# Designing a minibinder against a bacterial DUF7660 domain-containing protein

Target sequence: MNTKEINTRDDFIKFLENLSSNARNNRSEWESKDLPSYFESMASWVEDMDGYYLNQKLPVPENVNWTFIADILMAARVYE

Starting binder: GSIYSEADRARLRRKLAIFEAILADKATEEDVKSDPSLPVGKVVAPTPEDRRRARRRIARIRRKLAQ

Predicted structure:
């Protein structure tokens, strides 16, 4: 899933539906095995997030937006 | 029973080794490029902040491996 395409409320709703299906159908690919681990991964990624954007030569988000929330949710599947 | 499979444990050990290399000043950009899911902070010439984050990740990974 390409989070750079998640720009509107409708995009984000469809993204969440797809993420739910992915979690159900591809559970073994999710390194975060339960909700506590998923939230820990979110916190860890948000702590480190500046590097994600700077490494891609993108501006670090100053405000919450749909793309940013999608980035968090995708990273939390696998981030340590 | 552990919720972490042998494949999960192998993945955790690989990530652990990279964070440990960061703290030992042995990590290279090549190490990070091999796994794009890995840490977003500086891995070469890490700042004190980068080192503190790496120590947190190491502790978390070791806790998971102990389960």
């Amino acid at each position: 899933m390409n989070t750079k395409e998640i720009n509107t409320r409708d995009d984000f709703i469809k993204f969440l539906e797809n993420l739910s299906s992915n979690a159900r159908n591809n559970r073994s690919e999710w390194e975060s095995k339960d909700l506590p681990s998923y939230f820990e991964s979110m916190a860890s990624w948000v702590e480190d997030m500046d590097g994600y954007y700077l490494n891609q030569k993108l501006p670090v988000p100053e405000n919450v937006n749909w793309t940013f929330i999608a980035d968090i949710l995708m990273a939390a599947r696998v981030y340590e | 029973g552990s919720i972490y499979s042998e494949a999960d444990r192998a993945r955790l050990r690989r990530k652990l080794a990279i964070f440990e290399a960061i703290l030992a000043d042995k990590a290279t950009e090549e190490d990070v490029k091999s796994d794009p899911s890995l840490p977003v902070g500086k891995v070469v010439a890490p700042t004190p902040e980068d080192r503190r984050r790496a120590r947190r990740r190491i502790a978390r990974i070791r806790r998971k491996l102990a389960q």

Every structure and binding outcome described here is computed, not measured.

## Candidate 1

Problem: What do L12D, V40T, R57T and K64Y do to the starting binder?

Solution: The candidate ranks worse, so the starting design remains the current lead. In that design, R57 on helix 3 forms salt bridges with target E47 and D48, and K64 pairs with target E80. The variant cannot be placed reliably, but removing two positive charges beside these acids is a plausible cost.

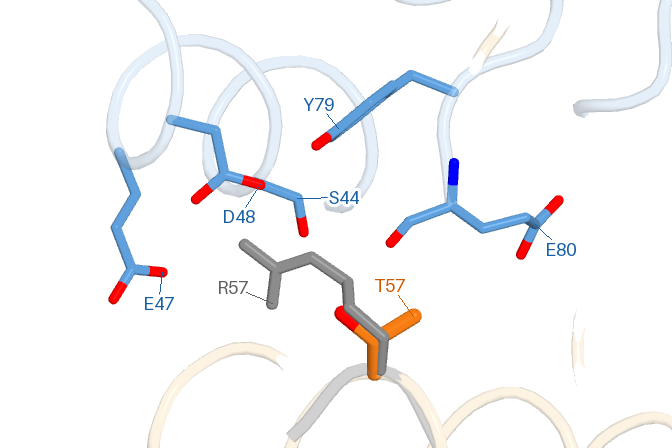
R57T near target S44, E47, D48, Y79 and E80, with the old side chain gray, the new one orange and target residues blue. Dashes in these pictures mark polar contacts in a single prediction; the description keeps to bonds found in a majority of the models.

## Candidate 2

Problem: How does the binder respond to the loop substitutions I3R and S37V?

Solution: The modelled interaction gets much stronger, and both are carried forward. I3 rested against target K33, whereas R3 makes a salt bridge with target D34 and a hydrogen bond to target S37, so a long cation seems to suit this polar patch. Binder V37 gives up the serine's contact with target V78, but nearby L38 now meets target Y79, and V40 gains a backbone hydrogen bond with target Y52. Either substitution could be responsible.

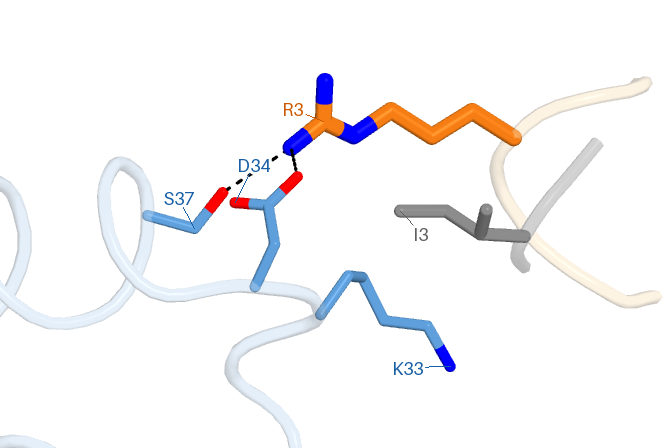
I3R beside target K33, D34 and S37.

## Candidate 3

Problem: What follows from Y4R in the opening loop and R57E in helix 3?

Solution: The pair is predicted to be very damaging. In the current lead, Y4 lies against target K33, while R57 bridges to target D48 and hydrogen-bonds to target S44 and the E80 backbone. The new arrangement is uncertain, though each substitution would bring like charges together.

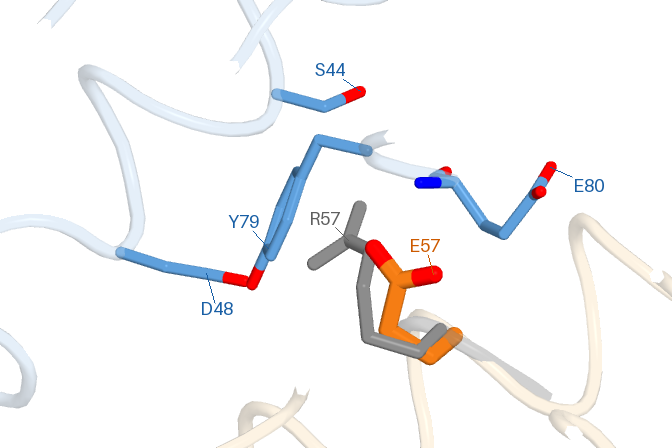
R57E among target S44, D48, Y79 and E80.

## Candidate 4

Problem: How do V40N and K64Y compare with the current lead?

Solution: They rank far worse. The binder's loop residue V40 nestles against target D48, G51, Y52 and Y79, and K64 pairs with target E80. Asparagine may fit that partly aromatic surface poorly, and tyrosine lacks lysine's charge, but there is no dependable model of the complex to check either idea.

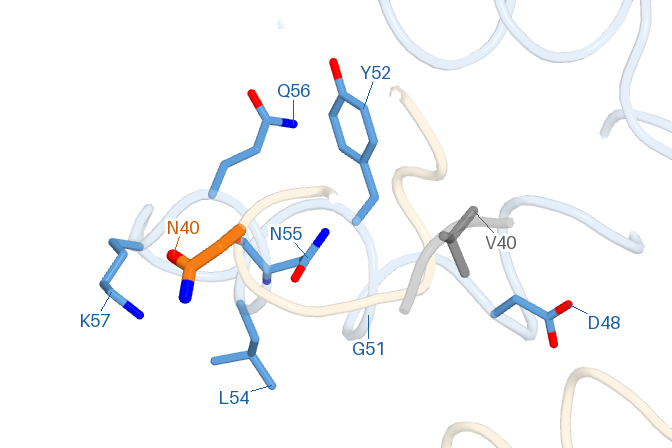
V40N with target residues including D48, G51, Y52 and N55.

## Candidate 5

Problem: What is the effect of L12N in helix 1 with D35L in a loop?

Solution: The result is inferior by the score. L12 and D35 only graze target E80 and V78, respectively, and neither replacement holds a lasting contact. The cost may be indirect: binder P36 and P39 gain packing, while L38 leaves target Y79 and V40 leaves target D48 and G51.

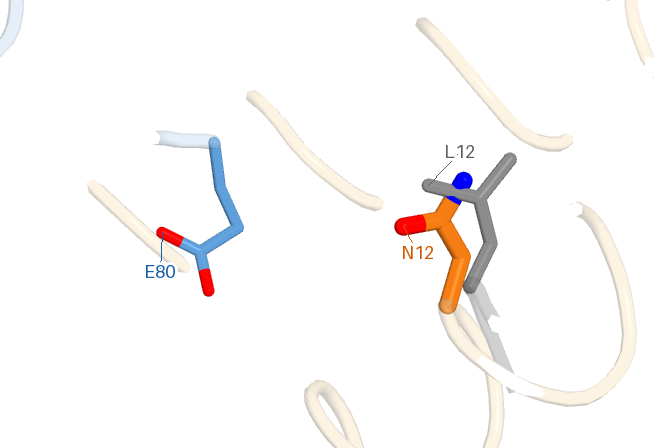
L12N near target E80.

## Candidate 6

Problem: What happens when R11E and R57V replace two helical arginines?

Solution: The modelled interaction gets much weaker. R11 formed a salt bridge with target E31, where E11 now sets acid beside acid. V57, short and unable to hydrogen-bond through its side chain, merely brushes target D48 and Y79. Both losses probably matter.

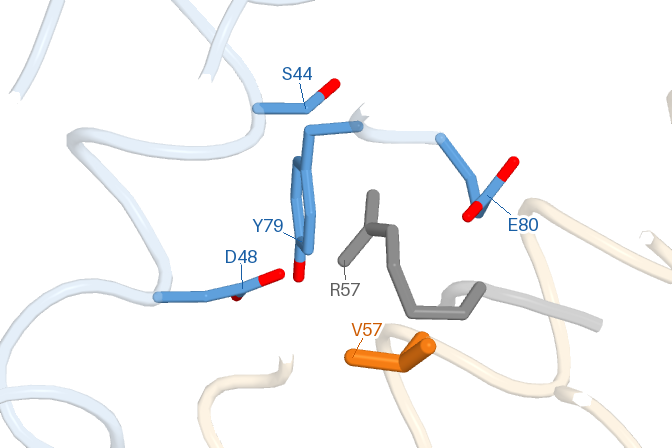
R57V with target S44, D48, Y79 and E80.

## Candidate 7

Problem: Where does a candidate with K15M and I61K rank?

Solution: It ranks far worse, and its position on the target is unresolved. K15 in helix 1 bridged target E31 and E80 and hydrogen-bonded to the target's V78 backbone, which methionine cannot reproduce. I61 in helix 3 leaned on target E80, and a lysine there evidently does not rescue the pair.

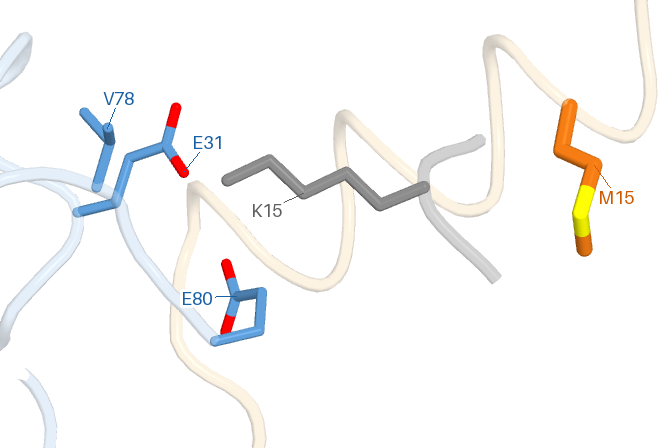
K15M beside target E31, V78 and E80.

## Candidate 8

Problem: What comes of combining V40M in the loop with R53H in helix 3?

Solution: This combination is predicted to be damaging. M40 trades valine's contacts around target Y52 for a backbone hydrogen bond with target N55. H53 stays against target D48 but moves its hydrogen bond to target Y79. Binder R56 also loses its salt bridge to target E47, so the new contacts may not repay the old.

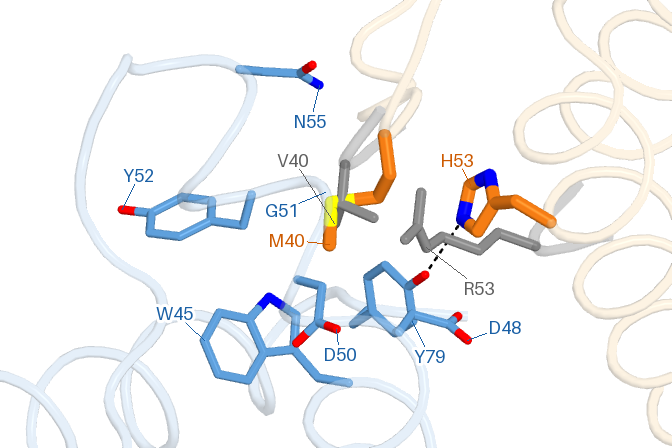
V40M and R53H with target residues including D48, Y52, N55 and Y79.

## Candidate 9

Problem: How do R3Y and D8Q, near the binder's amino terminus, fare?

Solution: They are far inferior by the score. Y3 lies against target K33 and hydrogen-bonds to target D34, but the salt bridge to D34 is gone. Q8 exchanges a salt bridge with target K33 for a hydrogen bond to the target's S28 backbone. Neutral groups seem poor substitutes for charge pairs here.

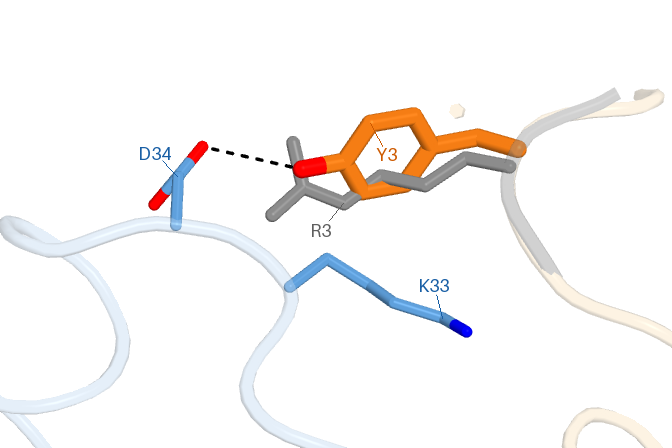
R3Y next to target K33 and D34.

## Candidate 10

Problem: What do K15R, V37S, V40G and R53Q do together?

Solution: The candidate ranks better and becomes the current lead. R15 keeps lysine's salt bridges to target E31 and E80, and the restored binder S37 again touches target V78. Q53 sits against target D48 and hydrogen-bonds to target Y79.

G40 surrenders valine's contacts, but binder P39 now meets target Y52, binder D50 hydrogen-bonds to target N55, and R57 gains a salt bridge with target E80. Glycine's flexibility may let the loop resettle, although no single substitution can be credited.

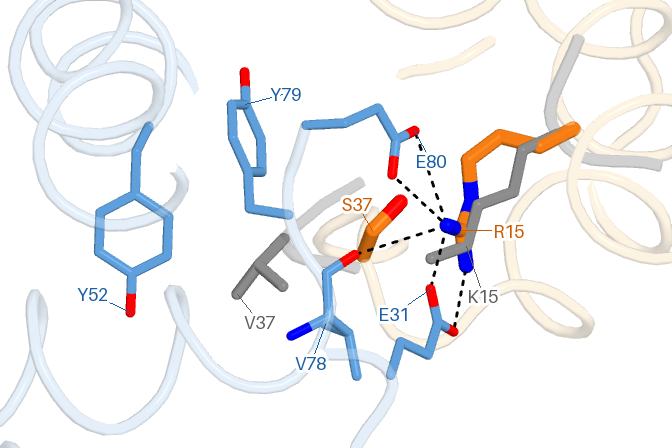
K15R and V37S with target E31, Y52, V78, Y79 and E80.

## Candidate 11

Problem: How does this lead respond to Y4I and R57E?

Solution: Predicted binding becomes much weaker. Y4 only skims target K33, whereas R57 rests on target Y79 and engages both the side chain and backbone of target E80. No trustworthy placement emerges, but reversing the charge at position 57 is the likelier cause, as it also features in candidate 3.

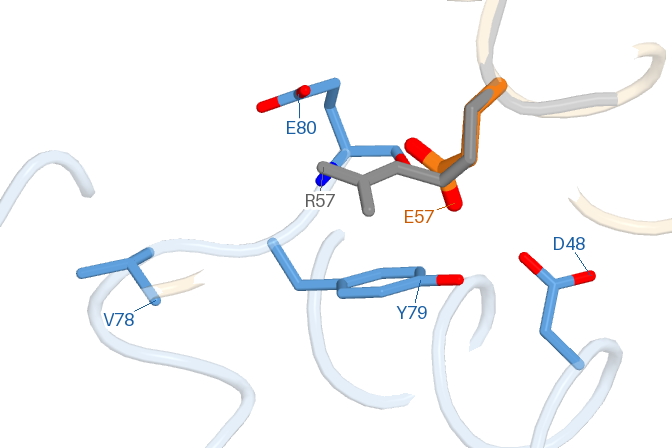
R57E near target D48, V78, Y79 and E80.

## Candidate 12

Problem: What is the outcome of R3E, R15H, R56H and R60M?

Solution: The set ranks far worse, with no clear binding geometry. All four arginines paired with target acids: R3 with D34, R15 with E31 and E80, R56 with D48, and R60 with E47 and D48. Histidine is mostly neutral, methionine is nonpolar and glutamate is negative, so much of that attraction presumably disappears.

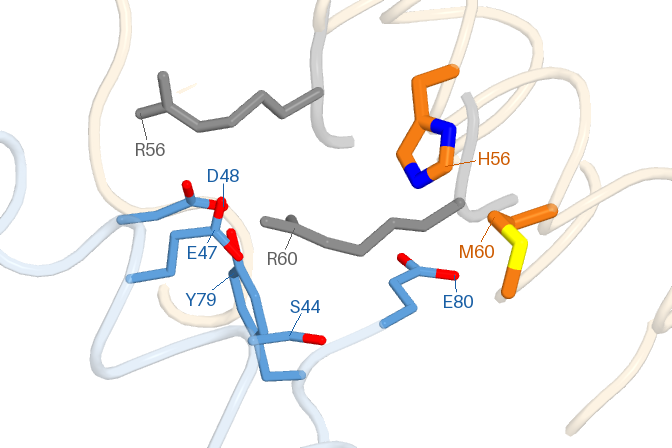
R60M and R56H among target S44, E47, D48, Y79 and E80.

## Candidate 13

Problem: What do the predictions make of R15K with R60D?

Solution: The pair is predicted to be severely damaging, and its contacts cannot be assigned. Earlier leads carried lysine at position 15, which points suspicion at R60D. From helix 3, R60 bridges target E47 and D48 and hydrogen-bonds to target S44 and the E80 backbone. A short, negative aspartate would likely be repelled there.

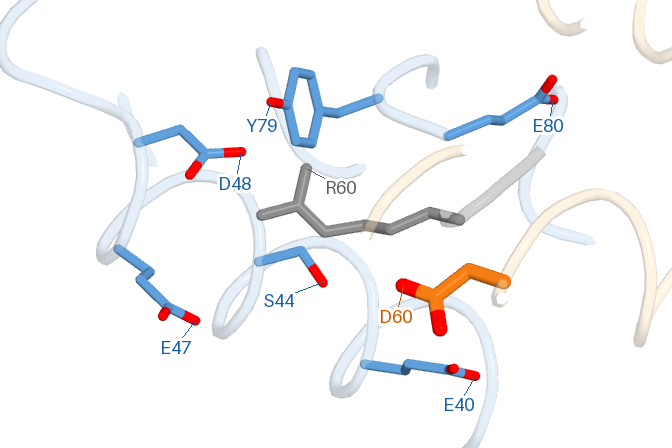
R60D with target E40, S44, E47, D48, Y79 and E80.

## Candidate 14

Problem: How do D8E in helix 1 and P39E in the loop affect the design?

Solution: They are predicted to be advantageous, and both enter the current lead. The longer E8 preserves the salt bridge with target K33, and binder R3 now also lies against that lysine. E39 has less contact with target Y52 than proline had. These small shifts do not clearly explain the gain.

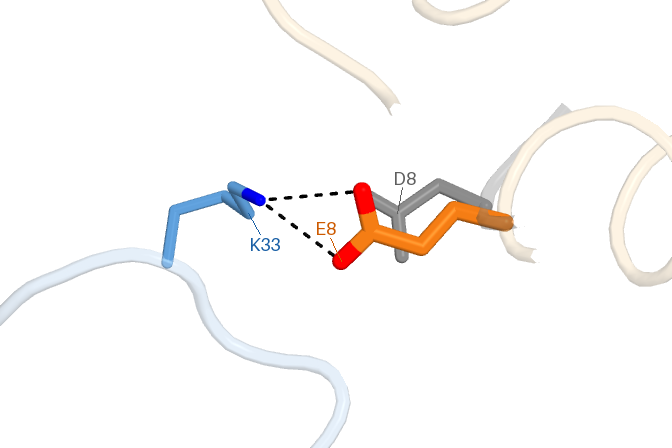
D8E beside target K33.

## Candidate 15

Problem: What happens with R57N and R60N in helix 3?

Solution: By the score, this candidate is far inferior. Both arginines hydrogen-bonded to the target's E80 backbone, and between them they paired with target E47, D48 and E80. The variant's docking is uncertain, but asparagine probably lacks the reach as well as the charge for this site.

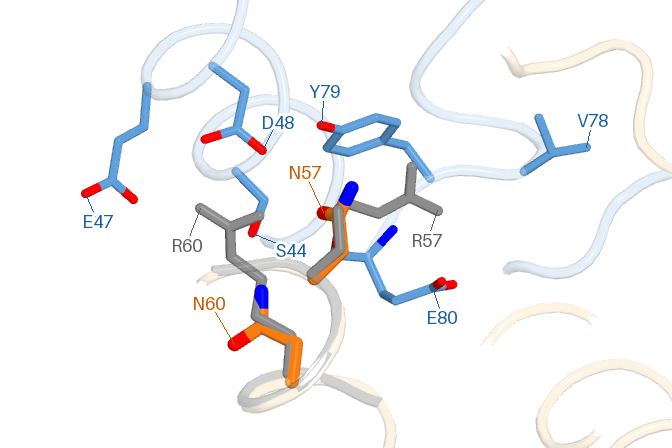
R60N and R57N near target S44, E47, D48, V78, Y79 and E80.

## Candidate 16

Problem: Where do G40T, K42N, R56Y and K64H leave the binder?

Solution: It ranks far worse and finds no well-defined position. Loop residues G40 and K42 made only glancing contact around target N55, while R56 and K64 formed salt bridges with target D48 and E80, respectively. Losing those bridges is a reasonable explanation, though threonine may also restrict the loop.

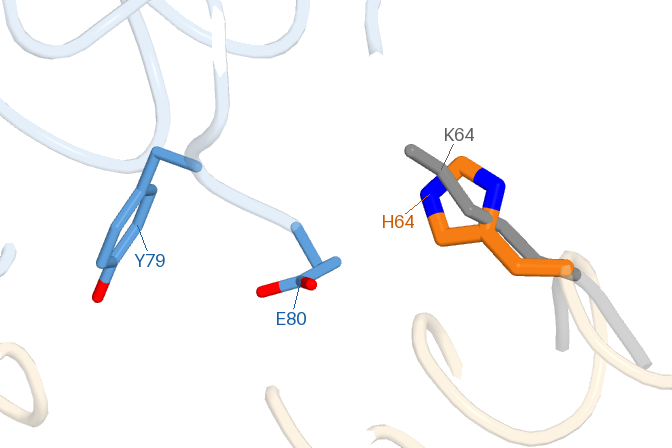
K64H next to target Y79 and E80.

## Candidate 17

Problem: What is the effect of E8D with E39K?

Solution: The substitutions are predicted to be tolerated, ranking about the same, and the current lead stays. D8 still pairs with target K33, and K39 only brushes target M1 and Y52. Either acid seems to serve at position 8, while position 39 appears to accept either charge.

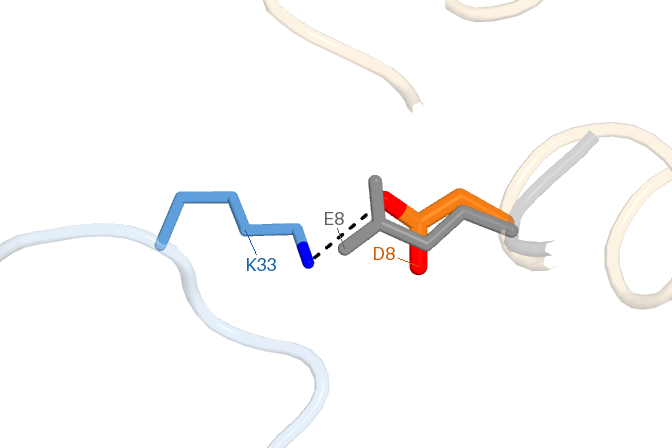
E8D with target K33.

## Candidate 18

Problem: How does a candidate carrying E8M, R15A, D50T and R57K fare?

Solution: Its modelled interaction is much weaker, and the complex is too uncertain to read. E8M removes the charge facing target K33, R15A removes the one facing target E31 and E80, and D50T alters the partner of target N55. K57 stays positive near target E80, but this combination cannot tell us whether lysine would suffice there.

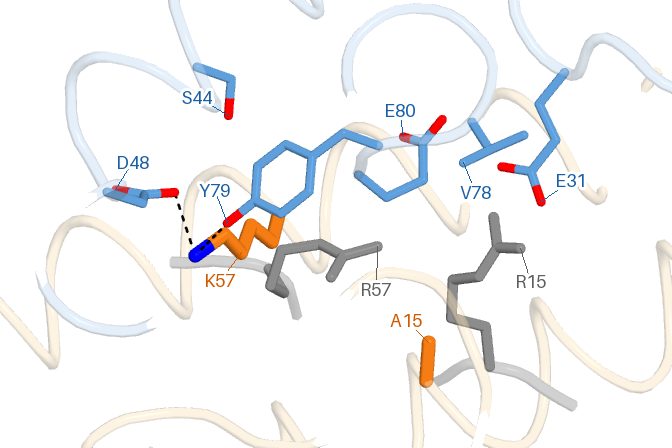
R57K and R15A among target E31, S44, D48, V78, Y79 and E80.

## Candidate 19

Problem: What results from R3S and R56K?

Solution: The candidate ranks worse and is set aside. S3 loses arginine's salt bridge to target D34 and its hydrogen bond to target S37. K56 bridges both target E47 and D48, making position 3 the likelier cost, although binder R60 also loses its hydrogen bond to target S44.

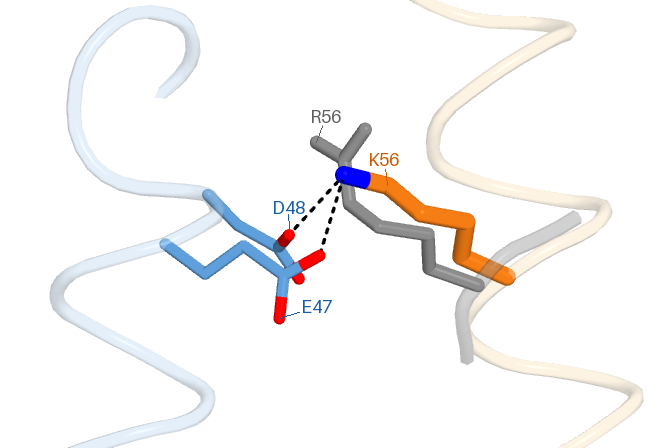
R56K beside target E47 and D48.

## The final design

Candidate 14 is the best overall. It carries I3R, D8E, K15R, P39E, V40G and R53Q, ranks far better than the start, and has a confidently predicted interface.

Final sequence: GSRYSEAERARLRRRLAIFEAILADKATEEDVKSDPSLEGGKVVAPTPEDRRQARRRIARIRRKLAQ

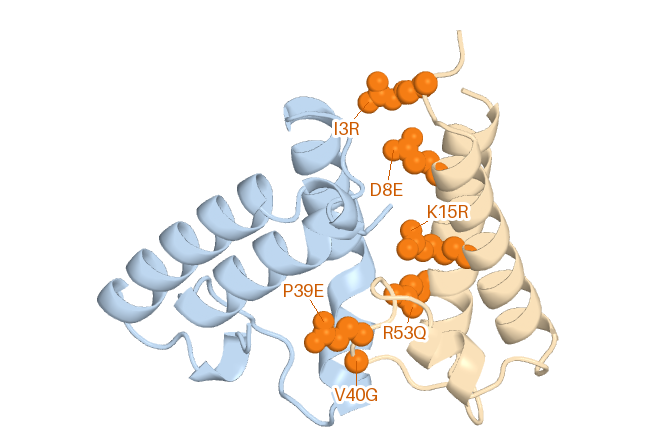
The final complex, with the target pale blue, the binder pale orange and side chains that differ from the start as orange spheres.

## What this target wants from a binder

The predictions favor long, positive side chains facing the target's acids. On binder helix 3, R56 and R60 cover target E47 and D48, while R57 and K64 pair with target E80 and I61 rests against it. Arginine seems especially suited to positions 57 and 60, where it also hydrogen-bonds to the target backbone. On helix 1, R11 meets target E31, and R15 spans target E31 and E80.

Near the amino terminus, the models favor arginine at binder position 3 for target D34 and an acid at position 8 for target K33. Binder D50 and Q53 add hydrogen bonds to target N55 and Y79, and binder P36 and S37 lie against target V78. The best design has glycine at position 40, whereas candidates with threonine, asparagine or methionine there rank below their leads.

Above all, the predictions argue against neutralizing or reversing the paired charges. Because every candidate combines substitutions, that broad pattern is better supported than the preference at any single position.